Designing a minibinder against the response regulatory domain of LytT

The surface covered by the binder was made of helices, a strand and nearby loops, with exposed hydrophobic side chains set among acidic and basic ones. It belonged to the response regulatory domain of the sensory transduction protein LytT from Oceanobacillus iheyensis. All structures and binding outcomes described here came from computation, not from experiment.

Target sequence: HIMIAEDERLAREELMYLLQQENDIILCPSAENGDQLLNLYQEYNPNVIFLDIHMPGINGIEVAKKIRNEFEDKDIIIIFTTAYESYGVQAFEIQATDYLLKPFSEERFKIAMNRIR

Starting binder sequence: MSEEERIARAIRRQLRLAIKELEDILAGKMNLSREMKRAYAADAERVVRIVRRAPVDEEIEELLEEARRLIEEVKAQ

Structure prediction before any mutation:
Amino acid sequence: HIMIAEDERLAREELMYLLQQENDIILCPSAENGDQLLNLYQEYNPNVIFLDIHMPGINGIEVAKKIRNEFEDKDIIIIFTTAYESYGVQAFEIQATDYLLKPFSEERFKIAMNRIR
Amino acid sequence: MSEEERIARAIRRQLRLAIKELEDILAGKMNLSREMKRAYAADAERVVRIVRRAPVDEEIEELLEEARRLIEEVKAQ
């Protein structure tokens, strides 16, 4: 069960398209902001989240901290997406499984998928 | 624990994961095309760049050197 949190429709649809090519996943409803993600996370219990760092409201780094610390979910797989390399150390600190720089290639997406499997 | 200690632990963890992944590739444990091997090497180079922006200690320097060596070996395949 994979959930996407991305506020830009075209980027969200592109990621959904790539994920739908995989036969072994189930897509949860997508979130367009951090607060929506936290609500959907609690409702659908995804085991993988593709999380855009720059969303309206609470940013993706802060959302991941909430999930790790307040909900104490240490097992959920978090993959950050962002246009900026500067969040890399913060992603390590949260123990994100991957950190995808946008735009990313199909090969880079396959690496991320291999790491969650 | 201090913020610097947390960051150092996170960095060491990430470097060890990258090293393990590169070692698995070199041992033939992953059925990868040449293009995919290069993509993994490029991503490991990204991890090295991220780590070098943070404070490093002697253990992190040793892990960086090992990662760089493995990256070159993967690229040579």

The 77-residue binder met the target with its first two helices. Helix 1 ran past the target's Phe92, Glu93 and Gln95 and reached Arg115. Helix 2 lay on the target's Gly88, Val89 and Phe92 at one end and on Glu107, Lys110 and Ile111 at the other. Every target residue discussed is numbered 85 or higher, and all lower numbers belong to the binder. Each variant was made from the current lead, initially the starting design, and compared with it.

Variant 1. All told, the R6V, E21Q and R49V variant was predicted to bind the target far more weakly. The binder's Arg6, Glu21 and Arg49 had formed salt bridges with the target's Glu93, Arg115 and Glu85, respectively. With neutral replacements, the binder could not be placed reliably. The lost charge pairs were a plausible cause, although their separate contributions remained unknown.

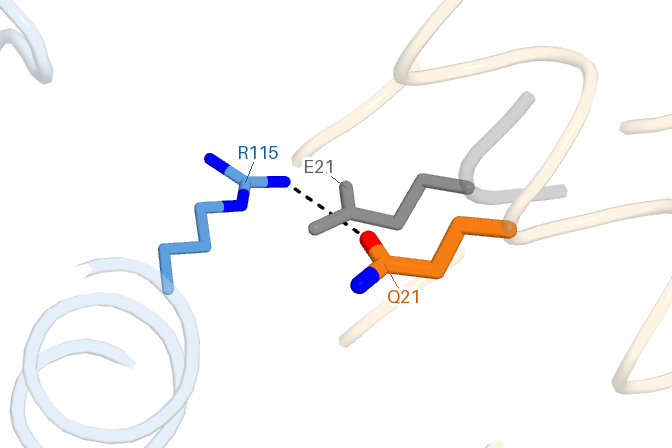
E21Q is shown beside the target's Arg115, with the old side chain gray, the new one orange and target residues blue, as in all the close-ups. Throughout, dashed lines are the polar contacts of just the one model drawn; some don't hold up in repeat predictions, and the text doesn't count them.

Variant 2. The I7S, E35K and I50T mutant was expected to bind more avidly than the current lead. Ile7 had rested against the target's Glu93, whereas Ser7 hydrogen-bonded to it. Glu35 had lacked a steady partner, but Lys35 lay against the target's Glu107 and formed a salt bridge. Thr50 kept the contacts of Ile50 with Gly88, Val89 and Phe92, and the binder's Arg46 gained contact with Leu101. A hydroxyl and an amine both suit acidic partners, which may have helped. This variant became the current lead, and all three mutations were carried forward.

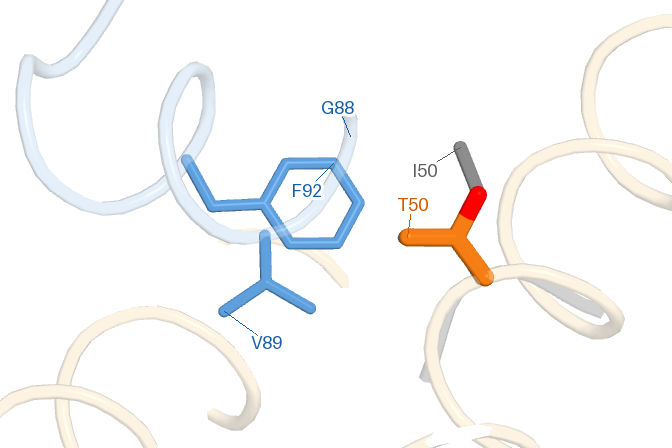
I50T is shown with the target's Gly88, Val89 and Phe92.

Variant 3. For the binder in complex with the target, E3P with R53M was computed to be an affinity-enhancing change. Glu3 had only grazed the target's Glu93, and Pro3 made no lasting contact. Met53 packed against the target's Glu85, replacing the salt bridge made by Arg53. Proline is often tolerated at the start of a helix, and removing an acid near Glu93 may have eased repulsion, but the contacts did not clearly explain the gain. Both mutations joined the current lead.

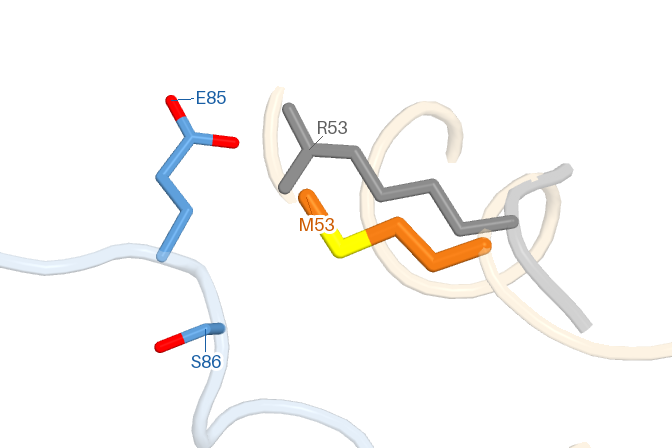
R53M is shown with the target's Glu85 and Ser86.

Variant 4. Overall, the S7H, R13N and M36Y variant bound far more weakly in the prediction. His7 preserved the hydrogen bond to the target's Glu93 and added packing against it and Val89. Tyr36 touched Glu107 and Lys110, as methionine had. Asn13, however, lost the contact of arginine with Gln95, probably for lack of reach, and the binder's Met53 came away from Glu85. Those losses may have outweighed the extra packing.

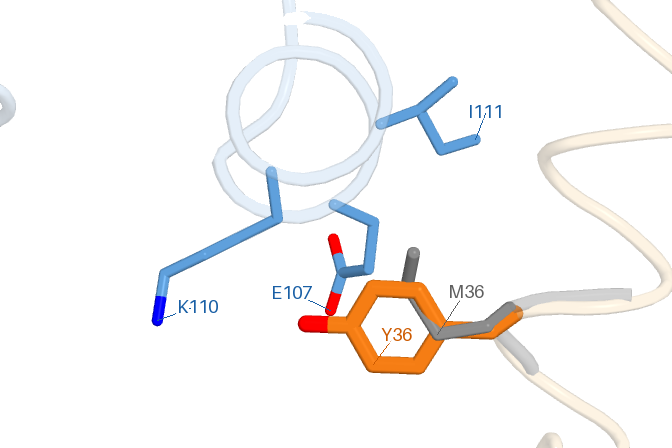
M36Y is shown with the target's Glu107, Lys110 and Ile111.

Variant 5. The R13L and M36E mutant was predicted to bind less avidly than the current lead. Leu13 gave up the contact with the target's Gln95, and Glu36 gave up those with Glu107 and Lys110. Methionine can lie along the hydrocarbon portions of charged side chains, whereas a glutamate may have been repelled by Glu107. Either mutation could have caused the decline.

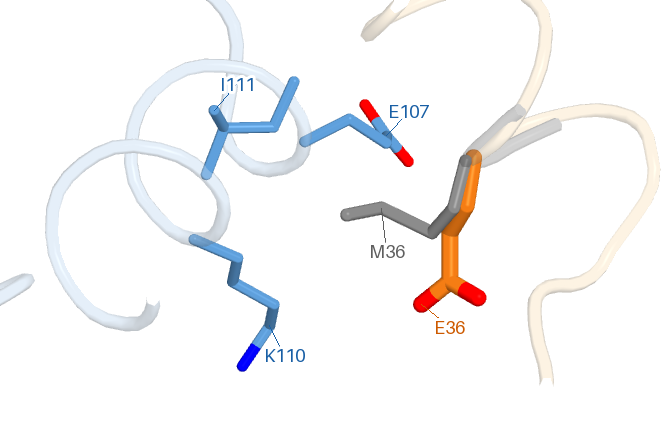
M36E is shown beside the target's Glu107, Lys110 and Ile111.

Variant 6. In the modelled complex, Q14D with D43E was a strongly affinity-reducing change. Gln14 had lain against the target's Phe92, while Asp43 had formed salt bridges with Arg108 and Arg115 despite sitting near Asp98. No trustworthy arrangement emerged for the variant. A short, charged aspartate is a poor partner for an aromatic face, and the longer acid at position 43 may have fitted badly among the arginines.

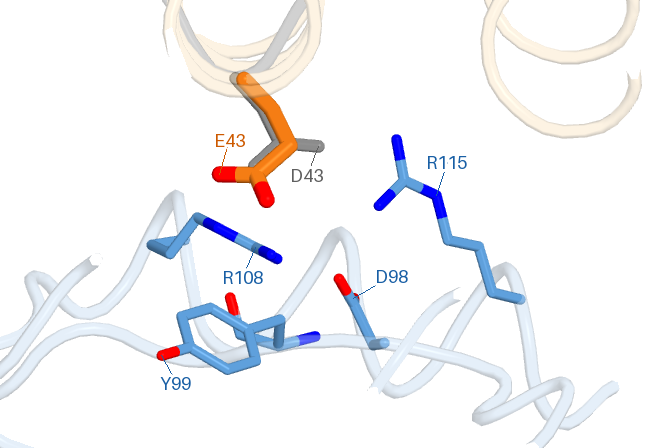
D43E is shown with the target's Asp98, Tyr99, Arg108 and Arg115, with the variant laid onto the earlier design's pose.

Variant 7. Taken together, Q14K and T50I gave weaker predicted binding. Lys14 retained contact with the target's Phe92 but brought a positive charge close to Arg115. Ile50 added Tyr99 to the residues that threonine had touched. Elsewhere, the binder's Met53 lost Glu85, and its Arg46 no longer sat near Arg115. Repulsion at Lys14 was a reasonable suspect, but the return to isoleucine could also have contributed.

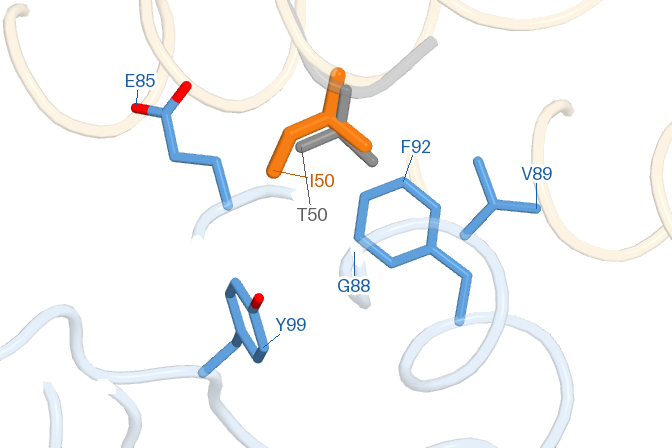
T50I is shown with the target's Glu85, Gly88, Val89, Phe92 and Tyr99.

Variant 8. The M36E and R46L mutant was expected to bind much less avidly than the current lead. Glu36 again lost the packing of methionine against the target's Glu107 and Lys110. Arg46 had rested on Tyr99 and Leu101, close to the like charges of Arg108 and Arg115, whereas Leu46 touched Glu85 and Leu101. Removing an apparent repulsion therefore did not rescue the design. The drop exceeded that of variant 5, which also carried M36E, suggesting that the long arginine was useful.

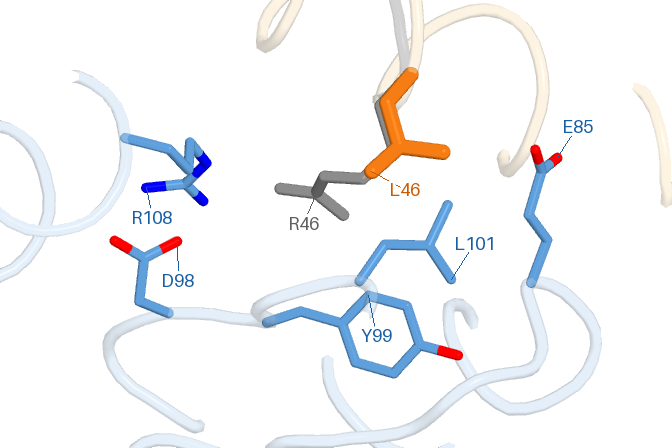
R46L is shown with the target's Glu85, Asp98, Tyr99, Leu101 and Arg108.

Variant 9. For the complex, Q14E with T50I was predicted to be an affinity-reducing change. Glu14 still met the target's Phe92, and Ile50 covered Gly88, Val89 and Phe92 as threonine had. The binder's Arg46 gained a salt bridge with Asp98 but left Tyr99. That shift, a charge beside the aromatic ring, or extra bulk at position 50 might each have been responsible.

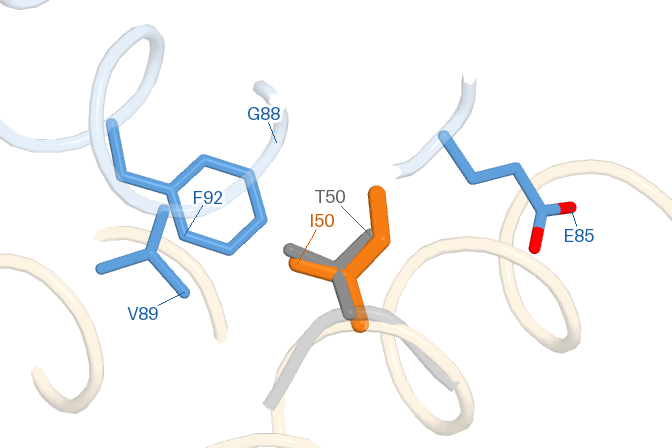
T50I is shown beside the target's Glu85, Gly88, Val89 and Phe92.

Variant 10. All told, the R6K, Q14A and A39K variant was computed to bind far more weakly. In the current lead, Arg6 only brushed the target's Glu93, Gln14 lay on Phe92, and Ala39 lightly touched Glu107 and Ile111. The variant had no dependable binding geometry, so its contacts could not be read. Alanine probably offered Phe92 less surface, and lysine may have been too large for the space around position 39.

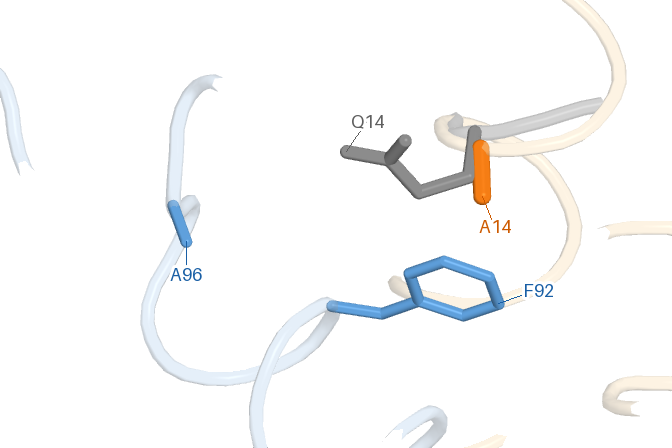
Q14A is shown with the target's Phe92 and Ala96, with the variant superimposed on the earlier design's pose.

Variant 11. The K20R, T50I and E58R mutant was modelled as binding less avidly than the current lead. Position 20 in helix 1 and position 58 in helix 3 had no persistent target contact before or after mutation. Ile50 kept the contacts of threonine and added the target's Tyr99. Indirect effects of the other mutations could not be excluded, but variants 7, 9 and 11 all restored isoleucine and all fell behind. The smaller, more polar threonine seemed to suit this patch better, even when isoleucine touched more of it.

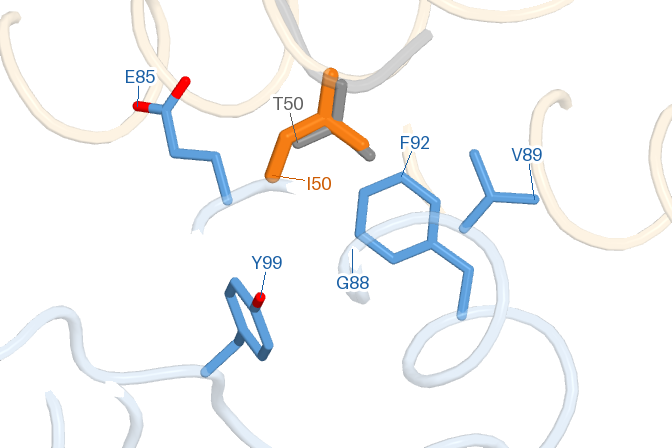
T50I is shown among the target's Glu85, Gly88, Val89, Phe92 and Tyr99.

Variant 12. In the computed complex, the combination of K35R, R46E and T50M was a sharply affinity-reducing change. Arg35 preserved the packing and salt bridge with the target's Glu107. Glu46 kept Leu101 but lost Tyr99, while Met50 exchanged Val89 for Tyr99. The binder's Ile11 and Met53 gained contacts with Val89 and Ser86, respectively. An acid at position 46 might have seemed a match for the nearby target arginines, yet no salt bridge formed. Altered packing at positions 46 and 50 was a likelier cause than the conservative change at 35.

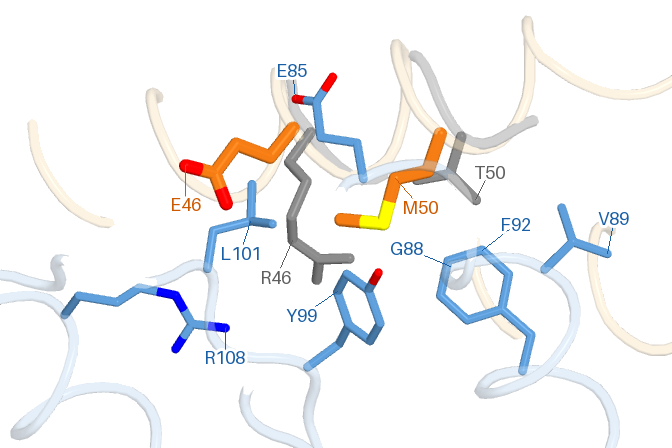
T50M and R46E are shown with the target's Glu85, Gly88, Val89, Phe92, Tyr99, Leu101 and Arg108.

Variant 13. On balance, the R13T and M36Y variant was expected to bind more weakly. Thr13 lost the contact with the target's Gln95, as asparagine and leucine had, while Tyr36 maintained those with Glu107 and Lys110. This suggested a need for length at position 13. However, each of those replacements came with a mutation of Met36, so the two effects were not separated.

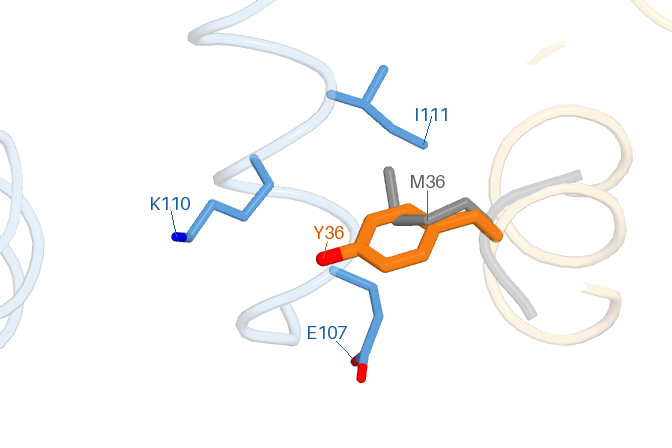
M36Y is shown beside the target's Glu107, Lys110 and Ile111.

Variant 14. The A10L and E21R mutant was predicted to bind far less avidly than the current lead. Ala10 had nestled against the target's Phe92 and Glu93, and Glu21 had formed a salt bridge with Arg115. The mutant could not be positioned with confidence. Leucine may have crowded a site suited to a methyl group, while Arg21 would have turned an attraction into a repulsion.

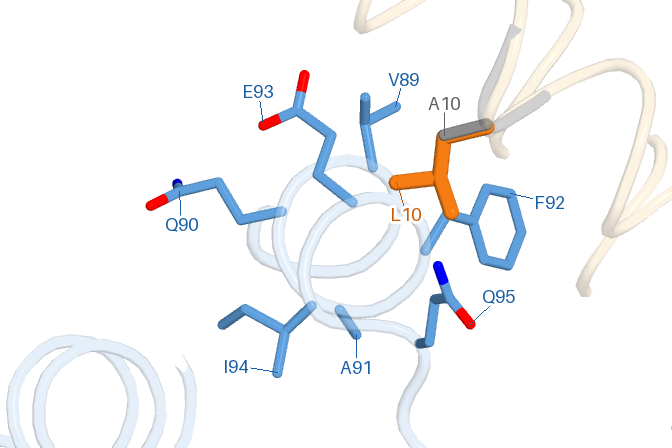
A10L is shown with the target's Val89, Gln90, Ala91, Phe92, Glu93, Ile94 and Gln95, with the variant laid onto the earlier design's pose.

Variant 15. For the binder on its target, the set K35E, M36I and R46L was computed to reduce affinity greatly. Glu35 lost the salt bridge with the target's Glu107 and scarcely reached it, as might be expected of two acids. Ile36 held on to Glu107 but not Lys110, and Leu46 again traded Tyr99 for Glu85 while keeping Leu101. Each mutation removed an interaction, so the cost may have been shared.

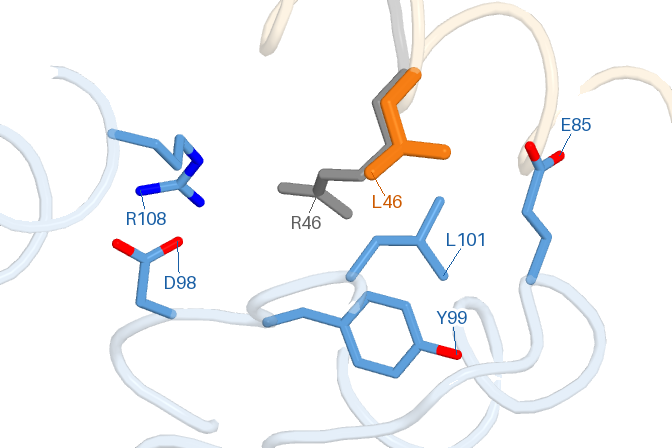
R46L is shown beside the target's Glu85, Asp98, Tyr99, Leu101 and Arg108.

Variant 16. Altogether, the S7I and A10F variant had far weaker predicted binding. Ile7 packed against the target's Phe92 and Glu93 but could not supply the hydrogen bond of serine. Phe10 touched Phe92 and Gln95, where alanine had touched Phe92 and Glu93. Although the binder's Ala39 gained packing against Glu107, Arg13 lost Gln95, Gln14 lost Phe92, and Arg46 lost Tyr99. The large ring seemed to displace its neighbours, consistent with the crowding proposed for Leu10.

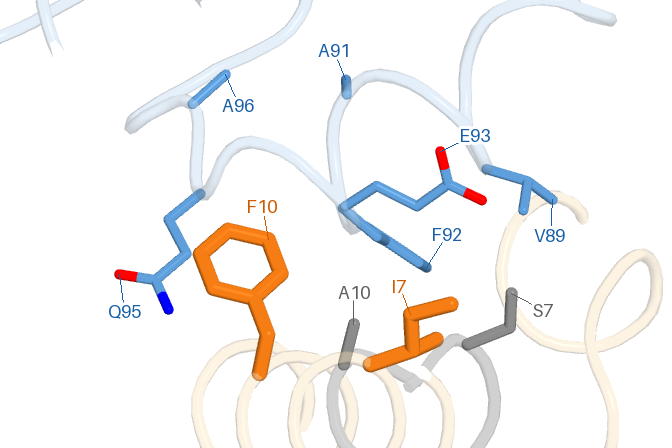
A10F and S7I are shown with the target's Val89, Ala91, Phe92, Glu93, Gln95 and Ala96.

The best design overall was variant 3, which carried E3P, I7S, E35K, I50T and R53M. Its interface was modelled with confidence, and it was predicted to bind far better than the starting design.

Final binder sequence: MSPEERSARAIRRQLRLAIKELEDILAGKMNLSRKMKRAYAADAERVVRTVRMAPVDEEIEELLEEARRLIEEVKAQ

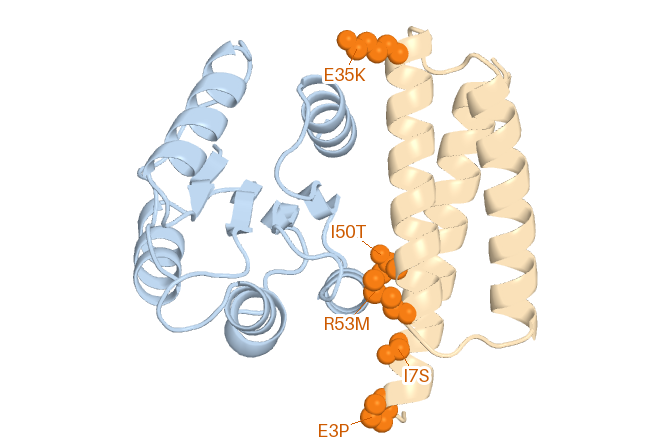
The whole final complex is shown with the target pale blue, the binder pale orange and the side chains that differ from the start as orange spheres.

On binder helix 1, the predictions favored a small hydrogen-bond donor at position 7 for the target's Glu93, and a very small residue at 10 against Phe92. They also favored keeping the long Arg13 for Gln95, the neutral Gln14 for Phe92 and the acidic Glu21 for Arg115.

On helix 2, they favored a positive charge at 35 for the target's Glu107, a flexible methionine at 36 across Glu107 and Lys110, and a short acid at 43 for Arg108 and Arg115. Arginine at 46 over Tyr99 and Leu101 and a compact threonine at 50 over Gly88, Val89 and Phe92 completed the pattern, with Met53 against Glu85 favored in company with Pro3. The binder's Tyr40, which met Ile111 and Asn114, was never varied, and Arg49 retained its salt bridge with Glu85.

The predictions disfavored variants that added bulk at positions 10 or 50, put a charge at 14 or an acid at 36, shortened Arg13 or Arg46, or removed the charge pairing at 21 or 35. Because mutations always came in groups, these preferences remained inferences about individual positions. Across the series, a good match of size and polarity appeared to serve predicted binding better than simply adding contacts.